The site on this PepSY domain-containing protein from Sulfurihydrogenibium sp. posed a mixed chemical problem: hydrophobic side chains from helices and strands lay beside acidic groups and accessible backbone. An antibody Fv had to cover the nonpolar surface while providing partners for the polar atoms. All structures and binding effects described here were computed, not measured.

Target sequence: MIAQIFNNMQFKLKNLARSKFYERKIFRMAEEITKRLIANQVNYDFMFSDNAVYIEELDKSGRVVEVVKLDLNTGEYVVMDLEKYLKGGY

Starting Fv: VH: QVQLVQSGAEVKKPGSSVKVSCKASGGSFRRTSVSWVRQAPGQGLEWMGGIIPIFGIANYAQKFQGRVTITADESSAYMELSSLRSEDTAVYYCATALPGPKSRALAYWGQGTLVTVSS VL: DIQMTQSPSTLSASVGDRVTITCRASQNVYTFVAWYQQKPGKAPNLLIYKASTLHTGVPSRFSGSGSGTEFTLTISSLQPDDLATYYCQQLNPPTTFGQGTKVEVK

Co-folded model of the target and the binder:
């Protein structure tokens, strides 16, 4: 589910990433992401690392079912290989 | 290197709410993950929830869902616990995590805030 | 939620002894385990993360091992300063702590 949500906002995230005002762009990216996750009733968790954030989609029991890595500098995302991610491969 | 300073001890009545603050200095607060962990007297550590301040996105342990609200601004995180009971008497800590996926290891801790709930 | 069970609950040992604390996860947590030391009246201190990585400034007598569901914190030669309660934590969402192991020095 979250992969499609990120695909639908890819253009907006890339556009926001072009801003020279680093803190403002990150806040605006977070607003856009949060709005869409809430609107789609997605259970999620976030982890910040370096200049990326990992968005974890959770099932009803709290287990991770899909992970997106968002590059905060470019606004580009990748869907992580779930098995590799859960084993500590990034 | 982040230093975390928490608000002072509080005494509360059952049924009320408490809001504990956690002010960061000397580091990159906005891009860290901040957790709230409590410890009842003589008991173990209990994770309550966390937030990524730059994203303003919080998550909560199932036990506290509906009673806890975690927020942040540019330099501080806040934890509000409502409908207090005597069982909520504890020291409440804020702590920041090491960076990285699944790196919720809590490297820097506040001094703790004692919240006492008594009638 | 993933439960973390520590053993023993209390441990009494002499200075110089090798001390071992075990933590068992209810599900596979891979290597995403941290260990903490807490002295009375103080906040916990991070000792180890990713099961075996020593945090900056932690004495080399502390070590960690394990993967999957079983994890061990070892103190190779117990010192008086090691009187504390030790906690494991699994780092998968939602993160959870073990119940703690109190180490007493004889």
């Amino acid at each position: 589910m979250i992969a499609q949500i990120f695909n639908n906002m890819q253009f907006k995230l890339k556009n926001l990433a072009r801003s020279k005002f680093y803190e403002r762009k990150i806040f605006r990216m977070a607003e856009e992401i949060t709005k869409r996750l809430i609107a789609n009733q997605v259970n999620y968790d976030f982890m910040f690392s370096d200049n990326a954030v990992y968005i974890e989609e959770l099932d009803k029991s709290g287990r991770v079912v899909e992970v997106v890595k968002l590059d905060l500098n470019t606004g580009e995302y990748v869907v992580m290989d779930l098995e590799k991610y859960l084993k500590g491969g990034y | 290197q982040v230093q975390l300073v928490q608000s002072g001890a509080e005494v509360k009545k059952p049924g009320s709410s408490v809001k504990v603050s956690c002010k960061a200095s000397g580091g990159s607060f906005r891009r860290t993950s901040v957790s709230w962990v409590r410890q009842a007297p003589g008991q173990g550590l209990e994770w309550m929830g966390g937030i990524i301040p730059i994203f303003g996105i919080a998550n909560y342990a199932q036990k506290f869902q509906g009673r806890v609200t975690i927020t942040a601004d540019e330099s501080s995180a806040y934890m509000e616990l409502s409908s207090l009971r005597s069982e909520d008497t504890a020291v409440y800590y804020c702590a920041t995590a090491l960076p990285g996926p699944k790196s919720r290891a809590l490297a820097y801790w506040g001094q703790g805030t004692l919240v006492t709930v008594s009638s | 939620d993933i439960q973390m069970t520590q053993s023993p609950s209390t441990l009494s040992a002499s200075v110089g002894d090798r001390v071992t604390i075990t933590c068992r996860a209810s599900q596979n947590v891979y290597t995403f385990v941290a260990w903490y030391q807490q002295k009375p009246g103080k906040a916990p201190n991070l000792l180890i993360y990713k099961a075996s990585t020593l945090h900056t400034g932690v004495p080399s007598r502390f070590s960690g091992s394990g993967s999957g569901t079983e994890f061990t914190l070892t103190i190779s030669s117990l010192q008086p300063d090691d009187l504390a309660t030790y906690y494991c934590q699994q780092l998968n969402p939602p993160t959870t702590f073990g119940q703690g192991t109190k180490v007493e020095v004889k």

Numbering ran sequentially along each chain. Each design was made from, and compared with, the working design, the best one up to that point.

## Design 1

Heavy-chain p.Arg31Asn + p.Lys102Phe replaced an arginine that hydrogen-bonded to target Tyr22 and lay against Phe48, and a lysine resting on target Met47 and Tyr85. The pair was predicted to be tolerated, without benefit. The new residues only grazed target Phe48 and Met47, respectively, suggesting that the original contacts were dispensable.

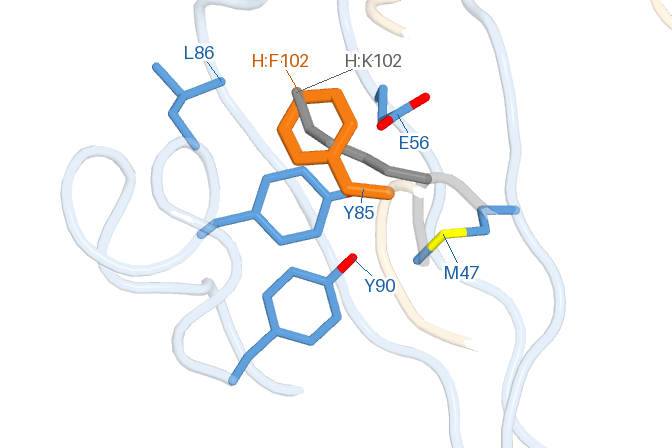
Heavy-chain p.Lys102Phe near target Met47 and Tyr85, with the old side chain gray, the new one orange and target residues blue. Dashes in these pictures mark polar contacts in a single prediction; the text goes by what most predictions agree on, which may be fewer bonds.

## Design 2

Heavy-chain p.Phe55Tyr + p.Ile57Val altered CDR-H2, where Phe55 touched target Ile26, Ala30, Phe46 and Val53, and Ile57 touched target Thr34, Tyr44 and Phe46. The result was a predicted loss. No reliable pose emerged, though the added hydroxyl may have been poorly accommodated among these nonpolar groups.

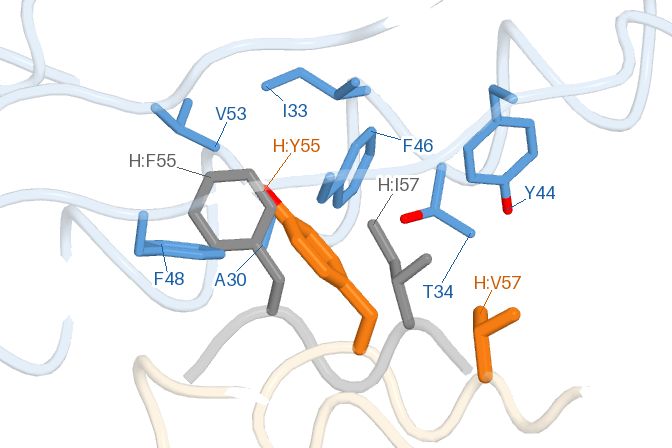
Heavy-chain p.Phe55Tyr + p.Ile57Val beside target Ala30, Thr34, Phe46 and Val53.

## Design 3

Heavy-chain p.Phe55Arg + p.Ile57Thr put polar residues at the same two hydrophobic contacts. Predicted binding was essentially unchanged. Neither newcomer held a steady contact, but heavy-chain Arg31 bonded to the target Asp50 backbone and heavy-chain Ile54 reached target Ala30, which may have compensated. The starting Fv remained the working design.

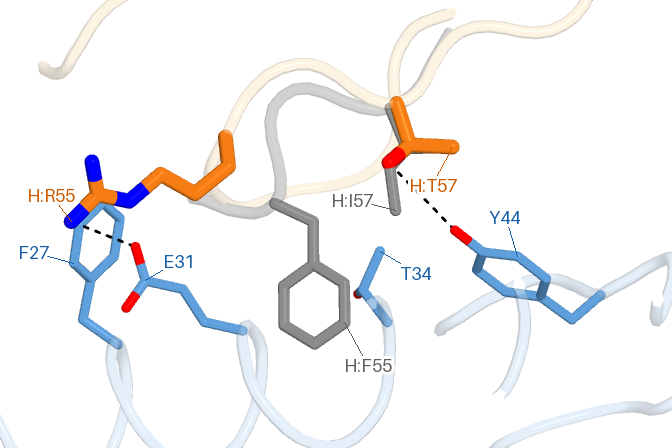
Heavy-chain p.Phe55Arg + p.Ile57Thr near target Phe27, Glu31, Thr34 and Tyr44, with the old binder laid onto the new pose.

## Design 4

Heavy-chain p.Arg31Asn + p.Pro101Arg were combined with light-chain p.Tyr30Ile + p.Leu91Lys. Arg31 had contacted target Tyr22 and Phe48; Pro101, target Tyr54, Tyr85 and Tyr90; and Tyr30, target Leu86 and Lys87. Leu91 had no regular partner. The set was predicted to be damaging. The complex could not be placed confidently, leaving the cause unresolved.

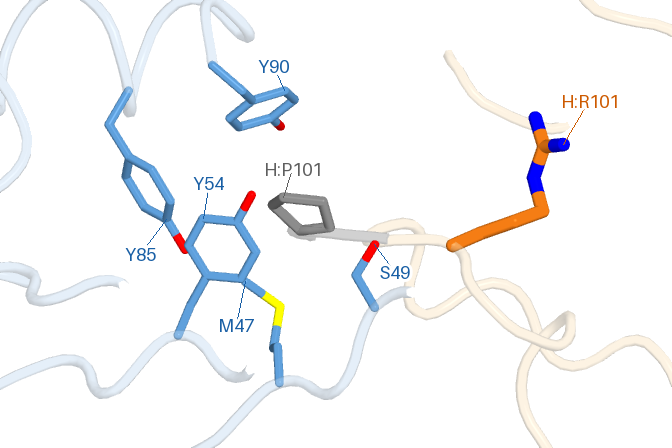
Heavy-chain p.Pro101Arg near target Tyr54, Tyr85 and Tyr90, with the variant laid onto the earlier pose.

## Design 5

Light-chain p.Tyr30Phe + p.Phe32Ile changed two CDR-L1 rings that covered target Leu86 and Lys87, with Phe32 also meeting Gly88. There was no clear predicted gain or loss. Phe30 retained target Leu86, whereas Ile32 disengaged, so the original packing here apparently contributed little.

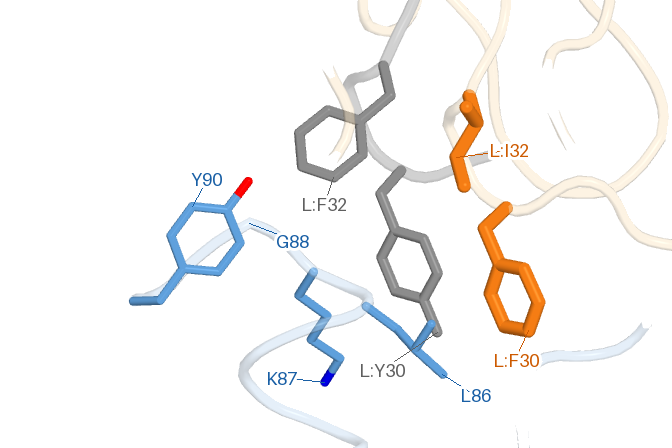
Light-chain p.Tyr30Phe + p.Phe32Ile beside target Leu86, Lys87 and Gly88.

## Design 6

Heavy-chain p.Ile57Val shortened the residue on target Thr34, Tyr44 and Phe46, while light-chain p.Phe32Trp enlarged the ring over target Leu86, Lys87 and Gly88. This produced a predicted gain and became the working design. Val57 kept only target Phe46. Trp32 stayed against target Gly88 and hydrogen-bonded to the Leu86 backbone. An indole can donate such a bond and a phenyl ring cannot, a plausible explanation, although neither mutation was tested alone.

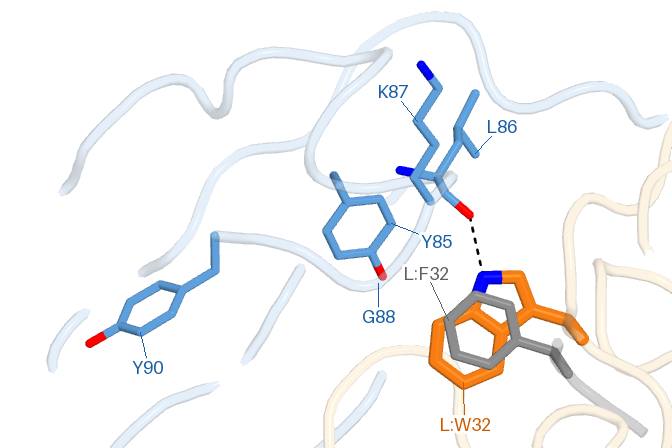
Light-chain p.Phe32Trp beside target Leu86, Gly88 and Tyr90.

## Design 7

Heavy-chain p.Arg30His + p.Gly100Gln + p.Pro101Lys + p.Arg104Ile replaced two salt-bridging residues: Arg30 paired with target Glu23, and Arg104 with target Asp45 and Glu56. Gly100 had skimmed target Met47 through Ser49, and Pro101 had touched target Tyr54. A large predicted loss followed, with no dependable pose. Removing the charge pairs was a likely contributor, though CDR-H3 may also have been distorted.

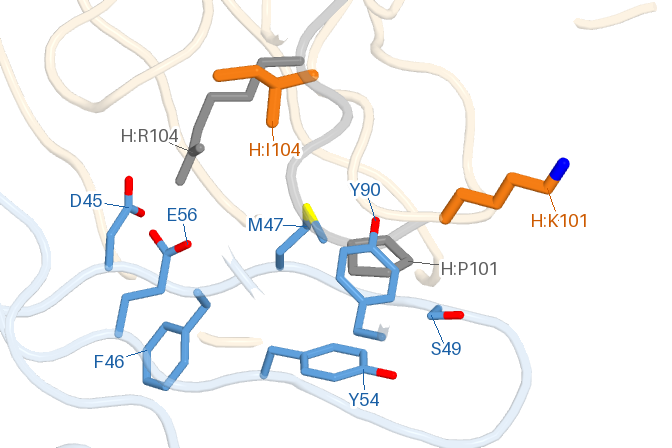
Heavy-chain p.Pro101Lys + p.Arg104Ile near target Asp45, Tyr54 and Glu56.

## Design 8

Heavy-chain p.Arg30Tyr + p.Arg104Leu exchanged only the arginines that faced target Glu23 and the Asp45/Glu56 pair. The combination was predicted to be damaging. Its pose was uncertain, but neither neutral replacement could form a salt bridge, suggesting that at least one arginine mattered.

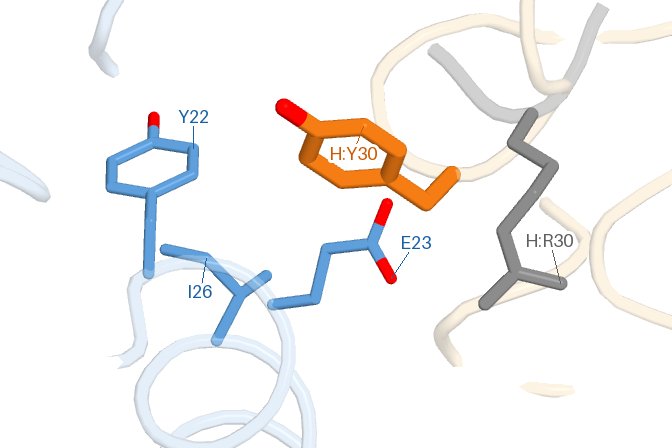
Heavy-chain p.Arg30Tyr near target Tyr22, Glu23 and Ile26.

## Design 9

Heavy-chain p.Pro101Tyr + p.Lys102Asn changed adjacent CDR-H3 residues, the first on target Tyr54 and the second on target Met47 and Tyr85. They were predicted to be strongly advantageous and were carried forward. Tyr101 bonded through its backbone to target Ser49, and Asn102 through its backbone to target Tyr90 while touching Met47. Heavy-chain Ser103 gained backbone pairing with target Phe48, and heavy-chain Phe55 reached target Leu72, although heavy-chain Arg31 and Ile52 lost some packing. Releasing proline's constraint may have let the loop settle along the target strand.

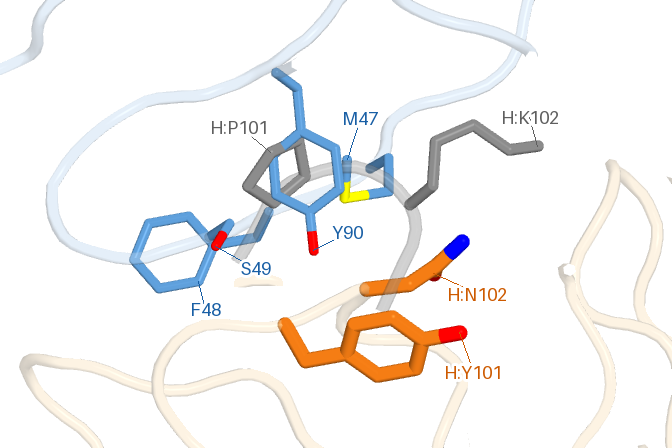
Heavy-chain p.Pro101Tyr + p.Lys102Asn beside target Met47, Phe48, Ser49 and Tyr90, with the old binder laid onto the new pose.

## Design 10

Heavy-chain p.Ser33Phe replaced a serine at the fringe of target Phe48, and light-chain p.Ala51Asp an alanine with no steady contact. Both together were predicted to be tolerated, but were not adopted. Phe33 merely brushed target Phe46 and Phe48 and Asp51 stayed unengaged, so the extra bulk probably buried little surface.

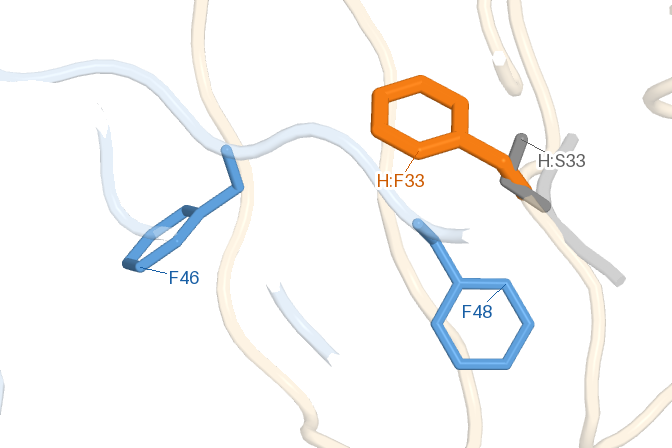
Heavy-chain p.Ser33Phe near target Phe46 and Phe48.

## Design 11

Heavy-chain p.Phe55Leu + p.Asn59Asp + p.Ser103Ile accompanied light-chain p.Pro93Tyr. Phe55 had occupied the hydrophobic patch around target Ala30, Phe46 and Leu72; Asn59 had bonded to target Asp45, and Ser103 to target Phe48. Pro93 had lain against target Asp45, Glu56, Leu58 and Val64. The predicted loss was large, and no credible pose remained. Repulsion between heavy-chain Asp59 and target Asp45 was one possible cause among several.

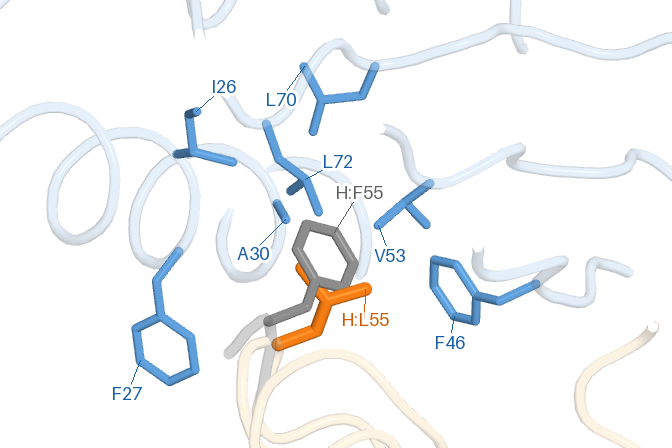
Heavy-chain p.Phe55Leu among target Ala30, Phe46, Val53 and Leu72.

## Design 12

Heavy-chain p.Phe29Leu + p.Ser103Gly + p.Ala105Ser were joined by light-chain p.Ala51Asp. Only Ser103 had consistently engaged the target, through packing and hydrogen bonds at Phe48. A predicted gain made this the working design. Gly103 preserved the backbone pairing, and the other three remained out of steady contact. Heavy-chain Ile52 regained target Phe46, and heavy-chain Gly100 bonded to target Asp50. A subtle loop adjustment was plausible, but no single mutation could be credited.

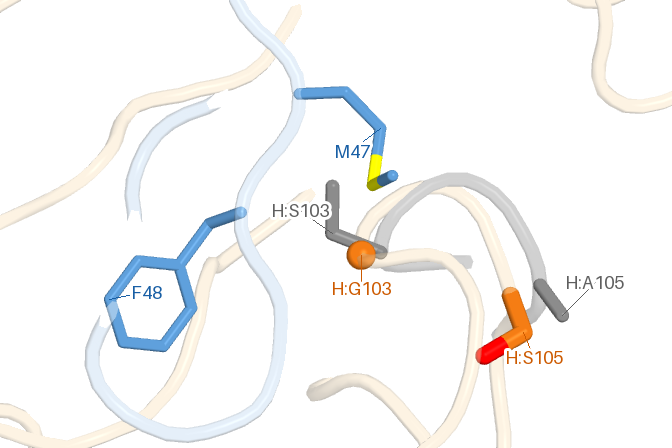
Heavy-chain p.Ser103Gly + p.Ala105Ser near target Met47 and Phe48.

## Design 13

Heavy-chain p.Arg30Ile + p.Ile52Val + p.Gly100Ala were paired with light-chain p.Tyr30Asp. The original residues had contacted, in order, target Glu23, Phe46 and Phe48, Asp50, and Leu86. The mutations were predicted to be severely damaging. Val52 kept target Phe46, but the other replacements hardly reached the target. The Glu23 salt bridge disappeared, as did bonds from heavy-chain Gly103 and Arg104 to the target backbone, suggesting that both a charge anchor and the strand pairing had failed.

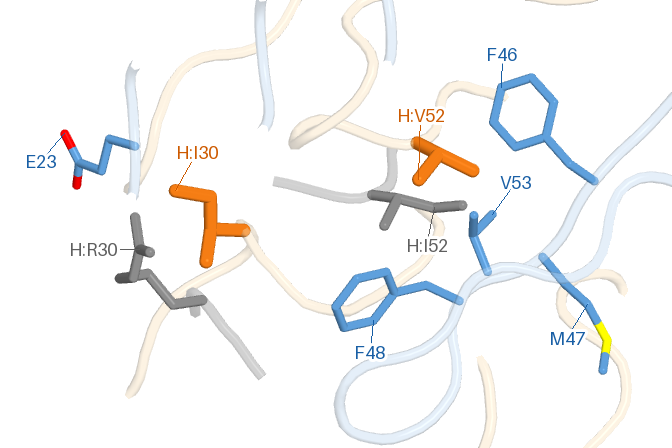
Heavy-chain p.Arg30Ile + p.Ile52Val near target Glu23, Phe46 and Phe48.

## Design 14

Heavy-chain p.Arg30Leu + p.Ile52Val again altered the partner of target Glu23 and the residue on target Phe46 and Phe48. This gave a large predicted loss. Val52 still touched both rings, whereas Leu30 only grazed target Phe48, and heavy-chain Gly100 lost target Asp50. The missing salt bridge was the likelier cause, although the valine could not be excluded.

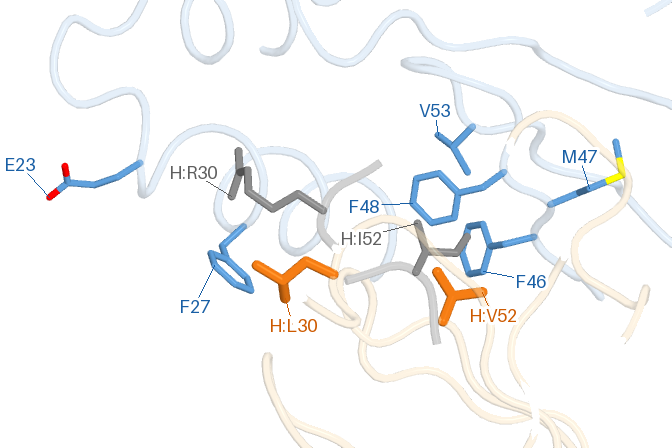
Heavy-chain p.Arg30Leu + p.Ile52Val near target Glu23, Phe46 and Phe48.

## Design 15

Heavy-chain p.Thr32Ser + p.Pro99Leu, at positions with little or no target contact, came with light-chain p.Tyr30Leu + p.Trp32Phe. Tyr30 had rested on target Leu86, and Trp32 had bonded to its backbone while covering target Gly88 and Tyr90. The predicted loss was substantial. With no trustworthy pose, removal of the indole donor could not be separated from changes in loop shape.

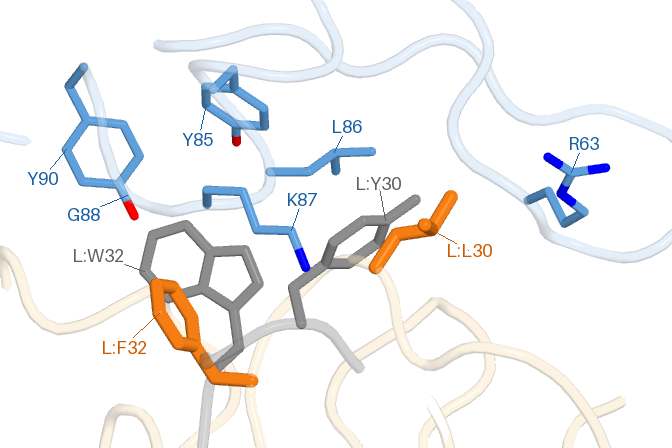
Light-chain p.Tyr30Leu + p.Trp32Phe beside target Leu86, Gly88 and Tyr90.

## Design 16

Heavy-chain p.Phe55Asn + p.Asn102Ile replaced the ring against target Ala30, Phe46, Val53 and Leu72, and the amide on target Met47. The pair was predicted to be highly damaging and yielded no confident pose. Lost hydrophobic packing or a branched residue within CDR-H3 could have been responsible, but the tolerance of heavy-chain Arg55 in design 3 argued against a simple requirement for a ring.

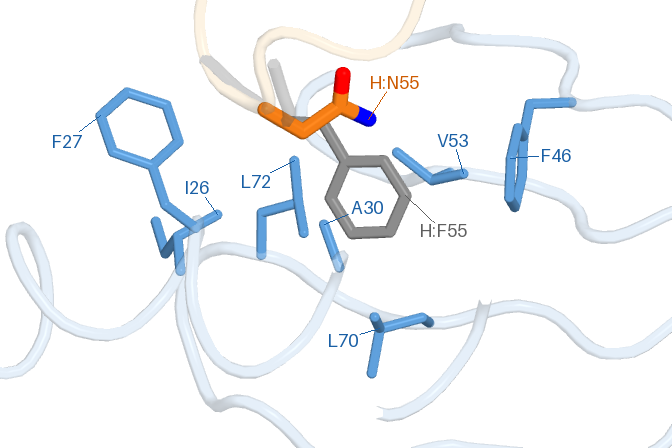
Heavy-chain p.Phe55Asn near target Ala30, Phe46, Val53 and Leu72, with the variant laid onto the earlier pose.

## Final design and site preferences

Design 12 was the best overall, with a confidently modelled interface and a large predicted gain over the start. It carried heavy-chain p.Phe29Leu + p.Ile57Val + p.Pro101Tyr + p.Lys102Asn + p.Ser103Gly + p.Ala105Ser and light-chain p.Phe32Trp + p.Ala51Asp.

Final Fv: VH: QVQLVQSGAEVKKPGSSVKVSCKASGGSLRRTSVSWVRQAPGQGLEWMGGIIPIFGVANYAQKFQGRVTITADESSAYMELSSLRSEDTAVYYCATALPGYNGRSLAYWGQGTLVTVSS VL: DIQMTQSPSTLSASVGDRVTITCRASQNVYTWVAWYQQKPGKAPNLLIYKDSTLHTGVPSRFSGSGSGTEFTLTISSLQPDDLATYYCQQLNPPTTFGQGTKVEVK

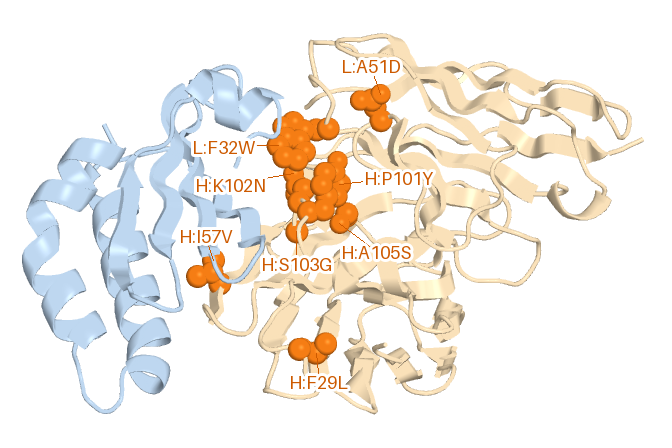
The whole final complex, with the target pale blue, the binder pale orange and side chains differing from the start as orange spheres.

The predictions favored arginines at heavy-chain 30 and 104, facing target Glu23 and Asp45/Glu56. Between them, they favored a CDR-H3 whose backbone could bond along target Phe48 to Asp50, best achieved with heavy-chain Gly100, Tyr101, Asn102 and Gly103. Hydrophobic heavy-chain Ile52, Ile54, Phe55 and Val57 covered the patch around target Phe46 and Phe48, although positions 55 and 57 accepted one polar pair in the starting Fv. Near target Leu86, the preferred arrangement had light-chain Tyr30 for packing and Trp32 as an aromatic hydrogen-bond donor.

Designs that removed either salt-bridging arginine, placed a positive charge at heavy-chain 101 or a branched residue at heavy-chain 102 or 103, or set an acid opposite target Asp45 all showed predicted losses. These were the changes to avoid, with the caveat that each was tested only alongside other mutations.